User: The target is an archaeal ArnR1-like winged helix-turn-helix domain-containing protein: METRRSKLEIYLEVLKIVKGGTDKPTRIMYQANISWQPLMKILSSMVSQELIEEIDMTSGGRRRDKRTSRIYVITMKGEQVIRYFKGVKDFELKDVNIPL

The starting nanobody, numbered sequentially like the target, is: QVQLQESGGGSVQAGGSLTLSCAASGYTSSIILMGWFRQAPGKENEGVAAIFLIFDIITYADSVKGRFTISRDNAKDTVYLRMNSLKPEDTAIYYCASVSVGRYWRDPRQYWGQGTQVTVSS

This is the structural model for those sequences.
């Protein structure tokens, strides 16, 4: 296994960043140290699974800019995912906390 | 809230193949992870394979990598474990397990099937 972050670790980092209050996708991208396209796929997946909410801030955003401004906030489901995988650094099955 | 039913176990000779199924019912929209665990006589339960459904992340125990494949059918809330090149040491009771999250409780919930026996003879 390589020493880089696993796919699960990256997903959990993104979720933790949103939990911490970083809601703008460009800021999330910087903090998670990933490219825009992978990030947008992750965020879209998390919204569809209700781990985070996407909030349209167009009414509160820049008025001369017609682009939709979207922010992301964590849900109770998202917090539960974080709690379940707490401490996972290199994802392997033995690190999944599903006790018998 | 969630019920899991395994199927597909049985007896097979070493080198053979089996496919296990785990069908989930009940509040299946809450499921974020499904996986397979096994317990051989006199041994501790060990993880075999899991799929993190919300991201399609798949992981395997080192002992089964390259031989076992986990997959899912989203339309049926079912995961499969295809087991190839089976060895006598794969003999165990195989359990399906799931983890659920929801808006109305704080802690993730775990569910287990009753298990299905896999026996691999030399």
């Amino acid at each position: 296994m390589e020493t880089r972050r696993s796919k699960l670790e990256i997903y959990l980092e993104v979720l933790k960043i949103v939990k911490g209050g970083t809601d703008k996708p460009t800021r999330i991208m910087y903090q998670a140290n990933i490219s825009w396209q992978p990030l947008m796929k992750i965020l879209s997946s998390m919204v569809s699974q209700e781990l985070i909410e996407e909030i349209d801030m167009t009414s509160g955003g820049r008025r001369r800019d017609k682009r939709t401004s979207r922010i992301y906030v964590i849900t109770m489901k998202g917090e539960q995912v974080i709690r379940y995988f707490k401490g996972v650094k290199d994802f392997e099955l033995k690190d999944v906390n599903i006790p018998l | 809230q969630v019920q899991l039913q395994e199927s597909g176990g049985g007896s097979v000779q070493a080198g053979g193949s089996l496919t296990l199924s785990c069908a989930a019912s009940g509040y299946t929209s809450s499921i974020i992870l499904m996986g397979w665990f096994r317990q051989a006589p006199g041994k501790e339960n060990e993880g075999v394979a899991a799929i993190f459904l919300i991201f399609d992340i798949i992981t395997y125990a080192d002992s089964v990598k390259g031989r076992f494949t986990i997959s899912r059918d989203n339309a049926k809330d079912t995961v499969y474990l295809r087991m190839n090149s089976l060895k006598p040491e794969d003999t165990a009771i195989y359990y399906c397990a799931s983890v659920s999250v929801g808006r109305y409780w704080r802690d993730p919930r775990q569910y287990w099937g009753q298990g299905t026996q896999v026996t691999v003879s030399s």

Reply: All structures and binding effects here are computed predictions, not experimental measurements.

User: What happens with isoleucine 58 to threonine in the nanobody's CDR2 and glutamine 110 to tyrosine in CDR3?

Reply: Ile58 has no stable contact, while Gln110 rests against the target's Ile98 and Pro99. The modelled interface improves, making this variant the reference. Thr58 grazes the target's Phe91, and Tyr110 keeps the glutamine's partners while adding Tyr84. An aromatic ring plausibly suits this nonpolar patch, though either substitution could contribute.

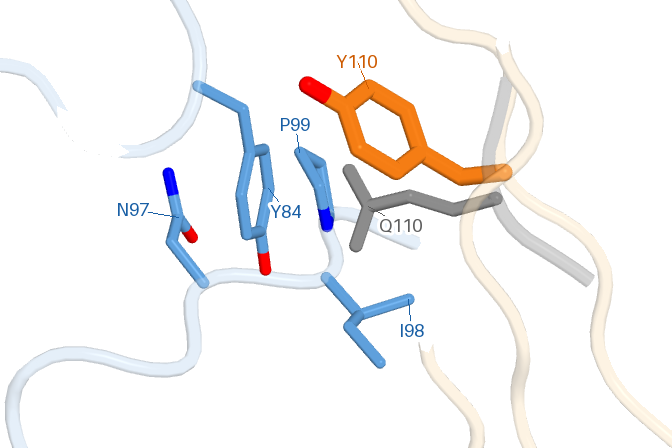
Glutamine 110 to tyrosine near the target's Tyr84, Ile98 and Pro99, with the old side chain gray, the new orange and target residues blue. Only one of the repeated predictions is pictured each time, with dashes for its possible hydrogen bonds; some don't hold up in repeat predictions, and the text doesn't count them.

User: What about serine 29 to valine in CDR1 and arginine 103 to histidine in CDR3?

Reply: Both original residues brush the target's Lys77, and Arg103 also skims Met76. The pair is predicted to be tolerated, leaving the reference unchanged. Val29 stays peripheral, while His103 hydrogen-bonds to the target's Glu50 and meets Thr75 and Lys77. These contacts bring no evident net gain.

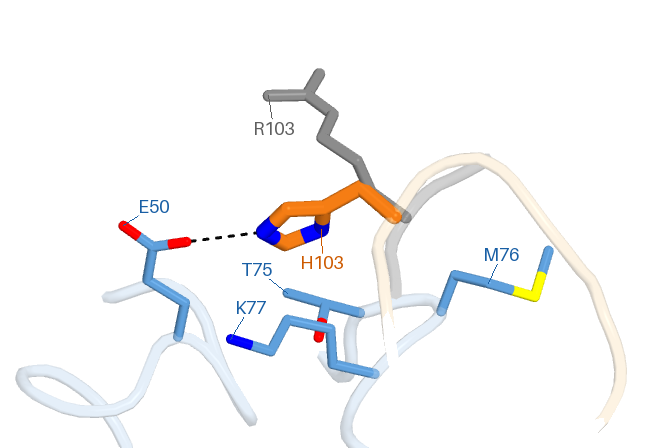
Arginine 103 to histidine beside the target's Glu50, Thr75 and Lys77.

User: And glycine 102 to asparagine with aspartate 107 to asparagine, both in CDR3?

Reply: Gly102's backbone hydrogen-bonds to the target's Gln80, and Asp107 lightly touches Gln80 and Arg83. The modelled interface deteriorates. Neither asparagine holds a stable contact, so losing the backbone bond or the negative charge near Arg83 may be responsible.

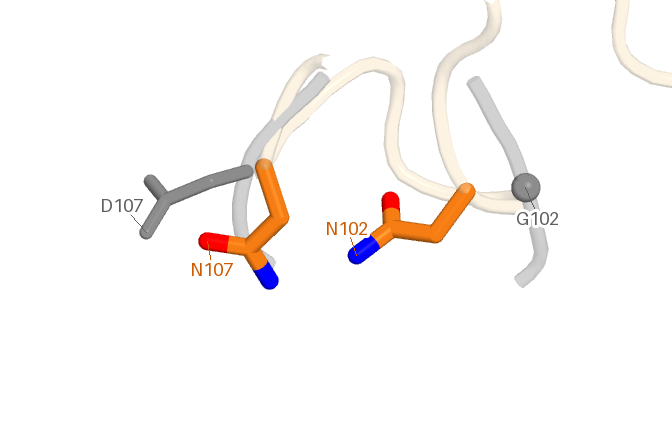
Glycine 102 and aspartate 107 to asparagine, overlaid, with no target residue close enough to draw.

User: How does threonine 59 to isoleucine in CDR2 fare with alanine 97 to phenylalanine in CDR3?

Reply: Thr59 hydrogen-bonds to the target's backbone at Phe91 and Leu93, while Ala97 touches its Ile98. This variant is predicted to be severely damaging. Ile59 still meets the target's Glu92 and Leu93, but has no hydroxyl and loses the bonds. That is a likely cost, though bulky Phe97, now also reaching the target's Val96, may contribute.

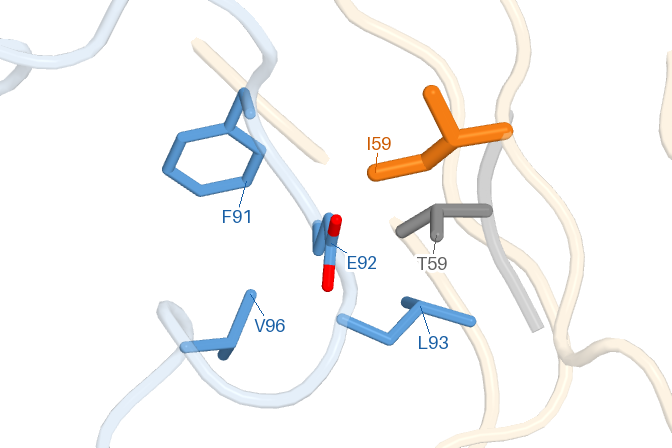
Threonine 59 to isoleucine beside the target's Phe91, Glu92 and Leu93.

User: What about threonine 58 to glutamine with valine 99 to alanine in CDR3?

Reply: Thr58 only skims the target's Phe91, whereas Val99 lies against its Tyr84 and Ile98. The predicted effect is damaging. Gln58 makes no lasting contact, and Ala99 retains only Tyr84, suggesting that alanine is too small to bridge the patch.

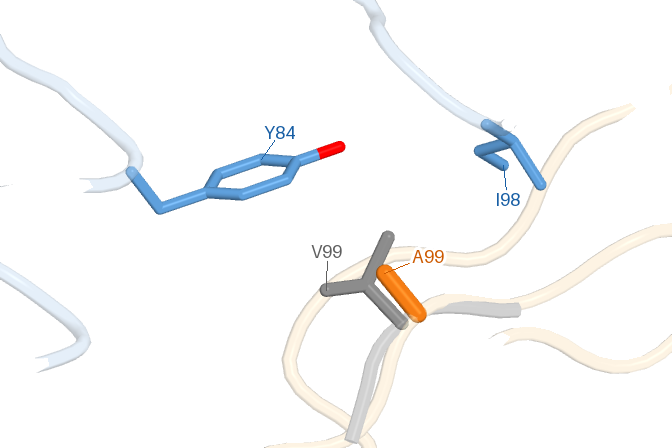
Valine 99 to alanine near the target's Tyr84 and Ile98.

User: And leucine 33 to isoleucine in CDR1 with threonine 58 to arginine?

Reply: Leu33 nestles against the target's Phe85, Phe91 and Val96, with Thr58 at Phe91's edge. The modelled interface holds steady, and the reference stays. Ile33 trades Val96 for the target's Tyr84, probably preserving enough hydrophobic contact, while Arg58 remains marginal.

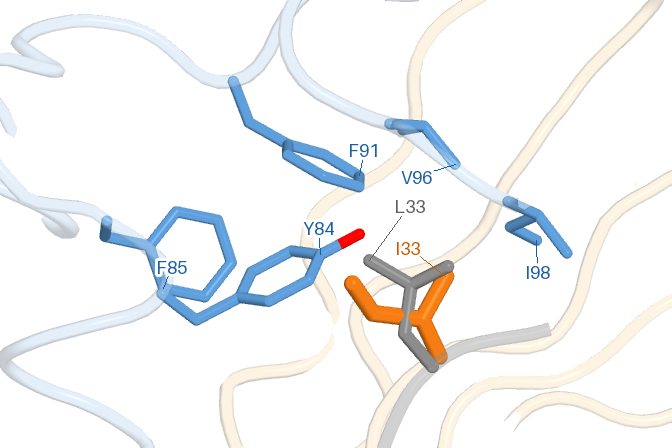
Leucine 33 to isoleucine among the target's Tyr84, Phe85, Phe91 and Val96.

User: What follows from phenylalanine 52 to leucine and isoleucine 54 to aspartate in CDR2?

Reply: Phe52 contacts the target's Leu8, Phe85 and Phe91, and Ile54 its Gln49 and Leu51. The pair is predicted to be highly damaging. No reliable binding arrangement emerges, so new contacts are unknown. Losing the ring or placing a charge against nonpolar surface could each explain it.

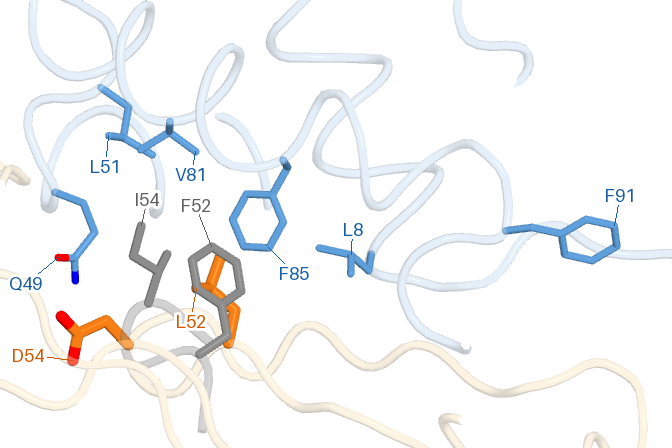
Phenylalanine 52 to leucine and isoleucine 54 to aspartate near the target's Leu8, Leu51, Phe85 and Phe91.

User: And isoleucine 51 to threonine with phenylalanine 52 to histidine, also in CDR2?

Reply: Ile51 grazes the target's Phe91, which Phe52 contacts along with Leu8 and Phe85. The modelled interface deteriorates sharply. Thr51 has no stable contact, His52 keeps only Phe85, and the nanobody's Thr59 loses its bond to Phe91. This cluster seems to need a larger, less polar ring than histidine's.

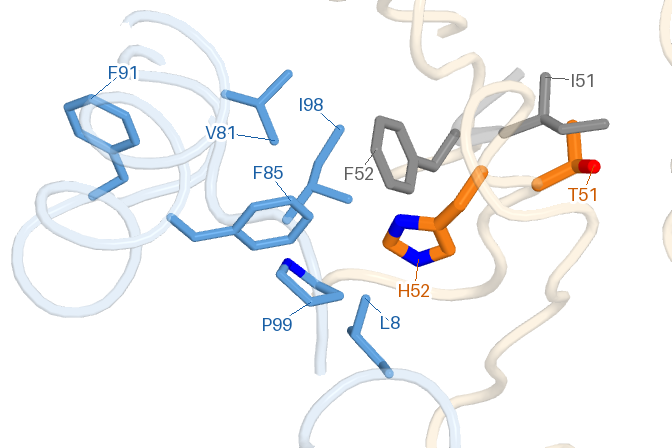
Isoleucine 51 to threonine and phenylalanine 52 to histidine near the target's Leu8, Phe85 and Phe91.

User: What about threonine 58 to isoleucine with tyrosine 110 to proline?

Reply: Thr58 brushes the target's Phe91, while Tyr110 spans its Tyr84, Ile98 and Pro99. This combination is predicted to be damaging. Ile58 stays peripheral and Pro110 retains only Pro99, probably lacking the reach of tyrosine.

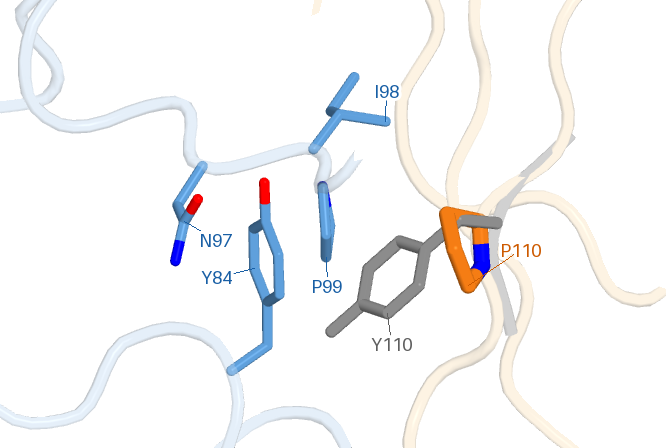
Tyrosine 110 to proline beside the target's Tyr84, Ile98 and Pro99.

User: How about isoleucine 54 to aspartate with phenylalanine 55 to valine in CDR2?

Reply: Ile54 meets the target's Gln49 and Leu51, and Phe55 its Lys7 and Tyr11. The prediction is severely damaging, with no dependable placement of the nanobody. Both variants carrying Asp54 behave this way, which casts suspicion on the charge without isolating it.

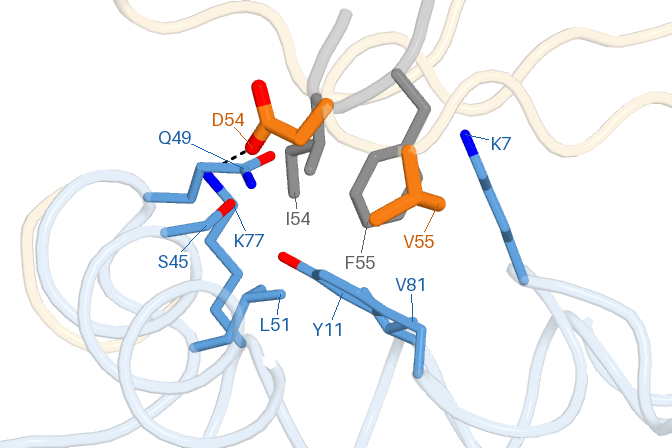
Isoleucine 54 to aspartate and phenylalanine 55 to valine near the target's Lys7, Tyr11, Gln49 and Leu51.

User: And isoleucine 51 to methionine with phenylalanine 55 to histidine?

Reply: Ile51 skims the target's Phe91, and Phe55 leans on its Lys7 and Tyr11. The pair is predicted to be advantageous and becomes the reference. Met51 remains marginal, and His55 keeps only Tyr11, so the contacts do not explain the gain.

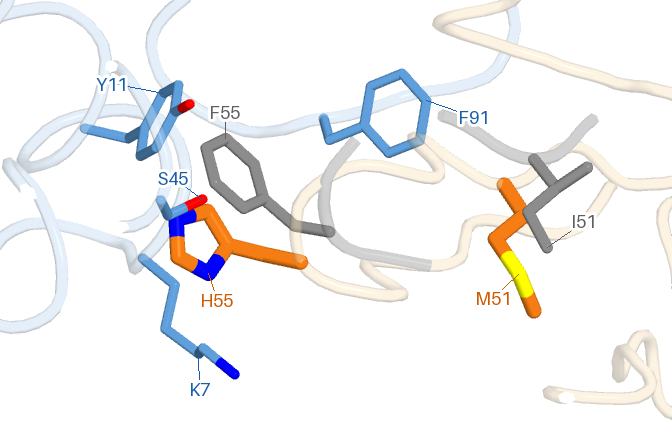
Isoleucine 51 to methionine and phenylalanine 55 to histidine near the target's Lys7, Tyr11 and Phe91.

User: What happens with serine 29 to threonine and tyrosine 110 to leucine?

Reply: Ser29 lightly touches the target's Lys77, while Tyr110 covers its Tyr84, Ile98 and Pro99. The modelled interface deteriorates greatly, and no trustworthy complex emerges. Losing the aromatic ring seems the likelier cause, since position 29 accepts valine in another variant.

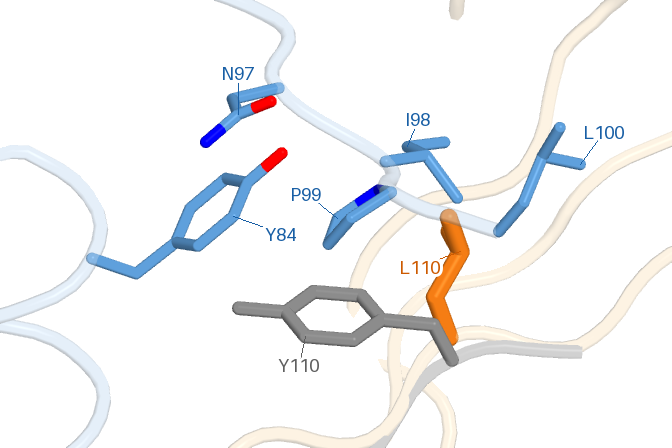
Tyrosine 110 to leucine, overlaid on the reference near the target's Tyr84, Ile98 and Pro99.

User: And serine 98 to asparagine with proline 108 to leucine, both in CDR3?

Reply: Ser98 grazes the target's Ile98, and Pro108 sits against its Gln80 and Tyr84. Together they are predicted to be very damaging. Asn98 remains marginal, Leu108 keeps only Tyr84, and the nanobody's Gly102 loses its bond to Gln80. Proline's rigidity may help shape this loop.

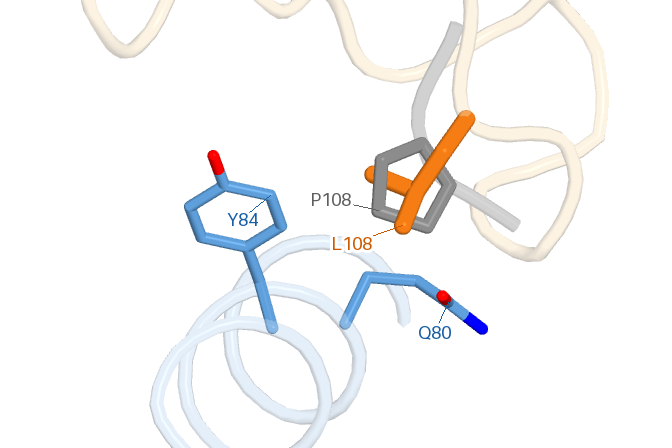
Proline 108 to leucine beside the target's Gln80 and Tyr84.

User: What about isoleucine 54 to phenylalanine with valine 99 to leucine?

Reply: In this reference, Ile54 touches the target's Tyr11 and Gln49, and Val99 its Tyr84 and Ile98. The modelled interface deteriorates markedly. Phe54 adds the target's Leu51, but Leu99 loses Ile98, and the nanobody's Pro108 loses Gln80 and Tyr84. The extra bulk may displace CDR3.

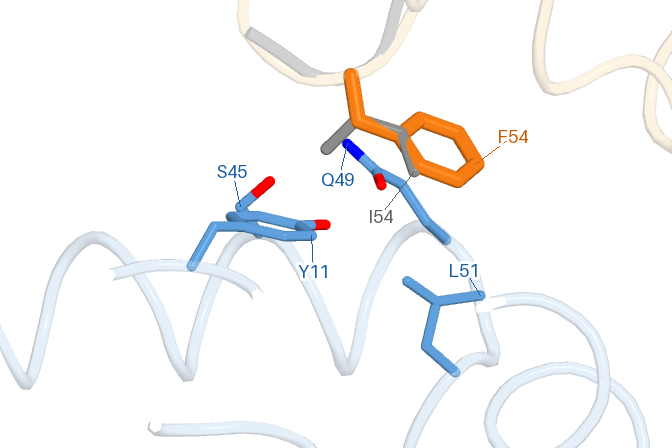
Isoleucine 54 to phenylalanine near the target's Tyr11, Gln49 and Leu51.

User: And leucine 33 to serine with threonine 58 to tyrosine?

Reply: Leu33 contacts the target's Phe85, Phe91 and Val96, while Thr58 skims Phe91. This variant is predicted to be severely damaging, leaving the binding arrangement uncertain. Small, polar serine probably cannot cover that hydrophobic cluster, although Tyr58 could also interfere.

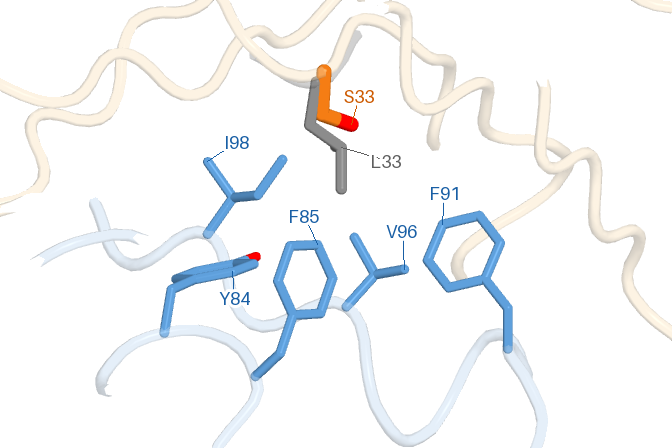
Leucine 33 to serine, overlaid on the reference near the target's Phe85, Phe91 and Val96.

User: How does histidine 55 to leucine fare with glycine 102 to serine?

Reply: His55 rests on the target's Tyr11, and Gly102's backbone bonds to its Gln80. The modelled interface improves, and this variant becomes the reference. Ser102 preserves the bond, while Leu55 reaches the target's Lys7, Leu8 and Tyr11. That broader nonpolar contact may outweigh some packing lost elsewhere, though serine could contribute too.

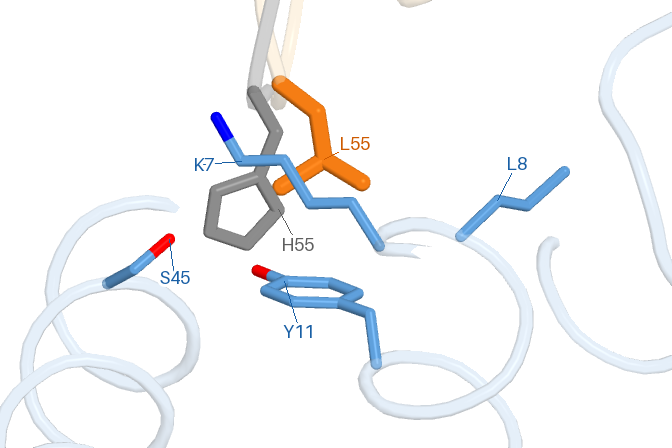
Histidine 55 to leucine beside the target's Lys7, Leu8 and Tyr11.

User: What about threonine 58 to glutamine with serine 102 to aspartate?

Reply: Thr58 brushes the target's Phe91, and Ser102 bonds through its backbone to the target's Gln80. The pair is predicted to be tolerated, so the reference stands. Both contacts persist. The nanobody's Arg103 gains a salt bridge to the target's Glu53 while its Trp105 loses a hydrogen bond to Gln80, changes that may cancel.

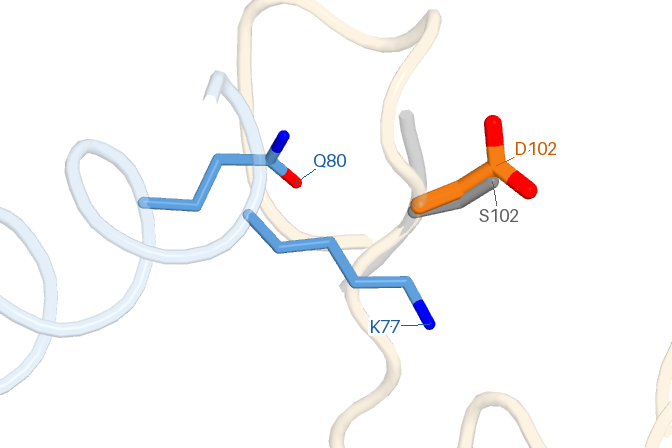
Serine 102 to aspartate near the target's Lys77 and Gln80.

User: Which design is best overall?

Reply: The reference carrying Met51, Leu55, Thr58, Ser102 and Tyr110 has a confidently modelled interface and is predicted to be far better than the start. Its sequence is: QVQLQESGGGSVQAGGSLTLSCAASGYTSSIILMGWFRQAPGKENEGVAAMFLILDITTYADSVKGRFTISRDNAKDTVYLRMNSLKPEDTAIYYCASVSVSRYWRDPRYYWGQGTQVTVSS

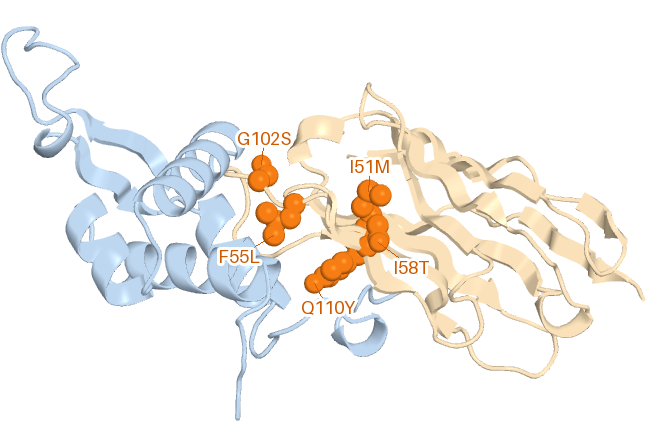
The final complex, with the target pale blue, the nanobody pale orange and substituted side chains as orange spheres.

User: What does this target want from a binder?

Reply: The predictions favor well-fitted hydrophobic side chains supported by hydrogen bonds, although paired substitutions leave individual roles inferred. On the nanobody, that means leucine or isoleucine at 33 and phenylalanine at 52 for the target's cluster around Phe91. Ile54 and Leu55 suit the surface around the target's Tyr11, while Val99 and Tyr110 bridge its Tyr84 and Ile98.

For polar contacts, the favored arrangement has the nanobody's Thr59 bonding to the target's backbone at Phe91 and Leu93. The nanobody's residue 102 and Trp105 bond to the target's Gln80, with Pro108 packed alongside, and its Asp107 pairs with the target's Arg83.

The predictions argue against charge at nanobody position 54, polar replacements at 33 or 52, resizing Val99, and losing the hydroxyl at 59, the proline at 108 or the aromatic ring at 110.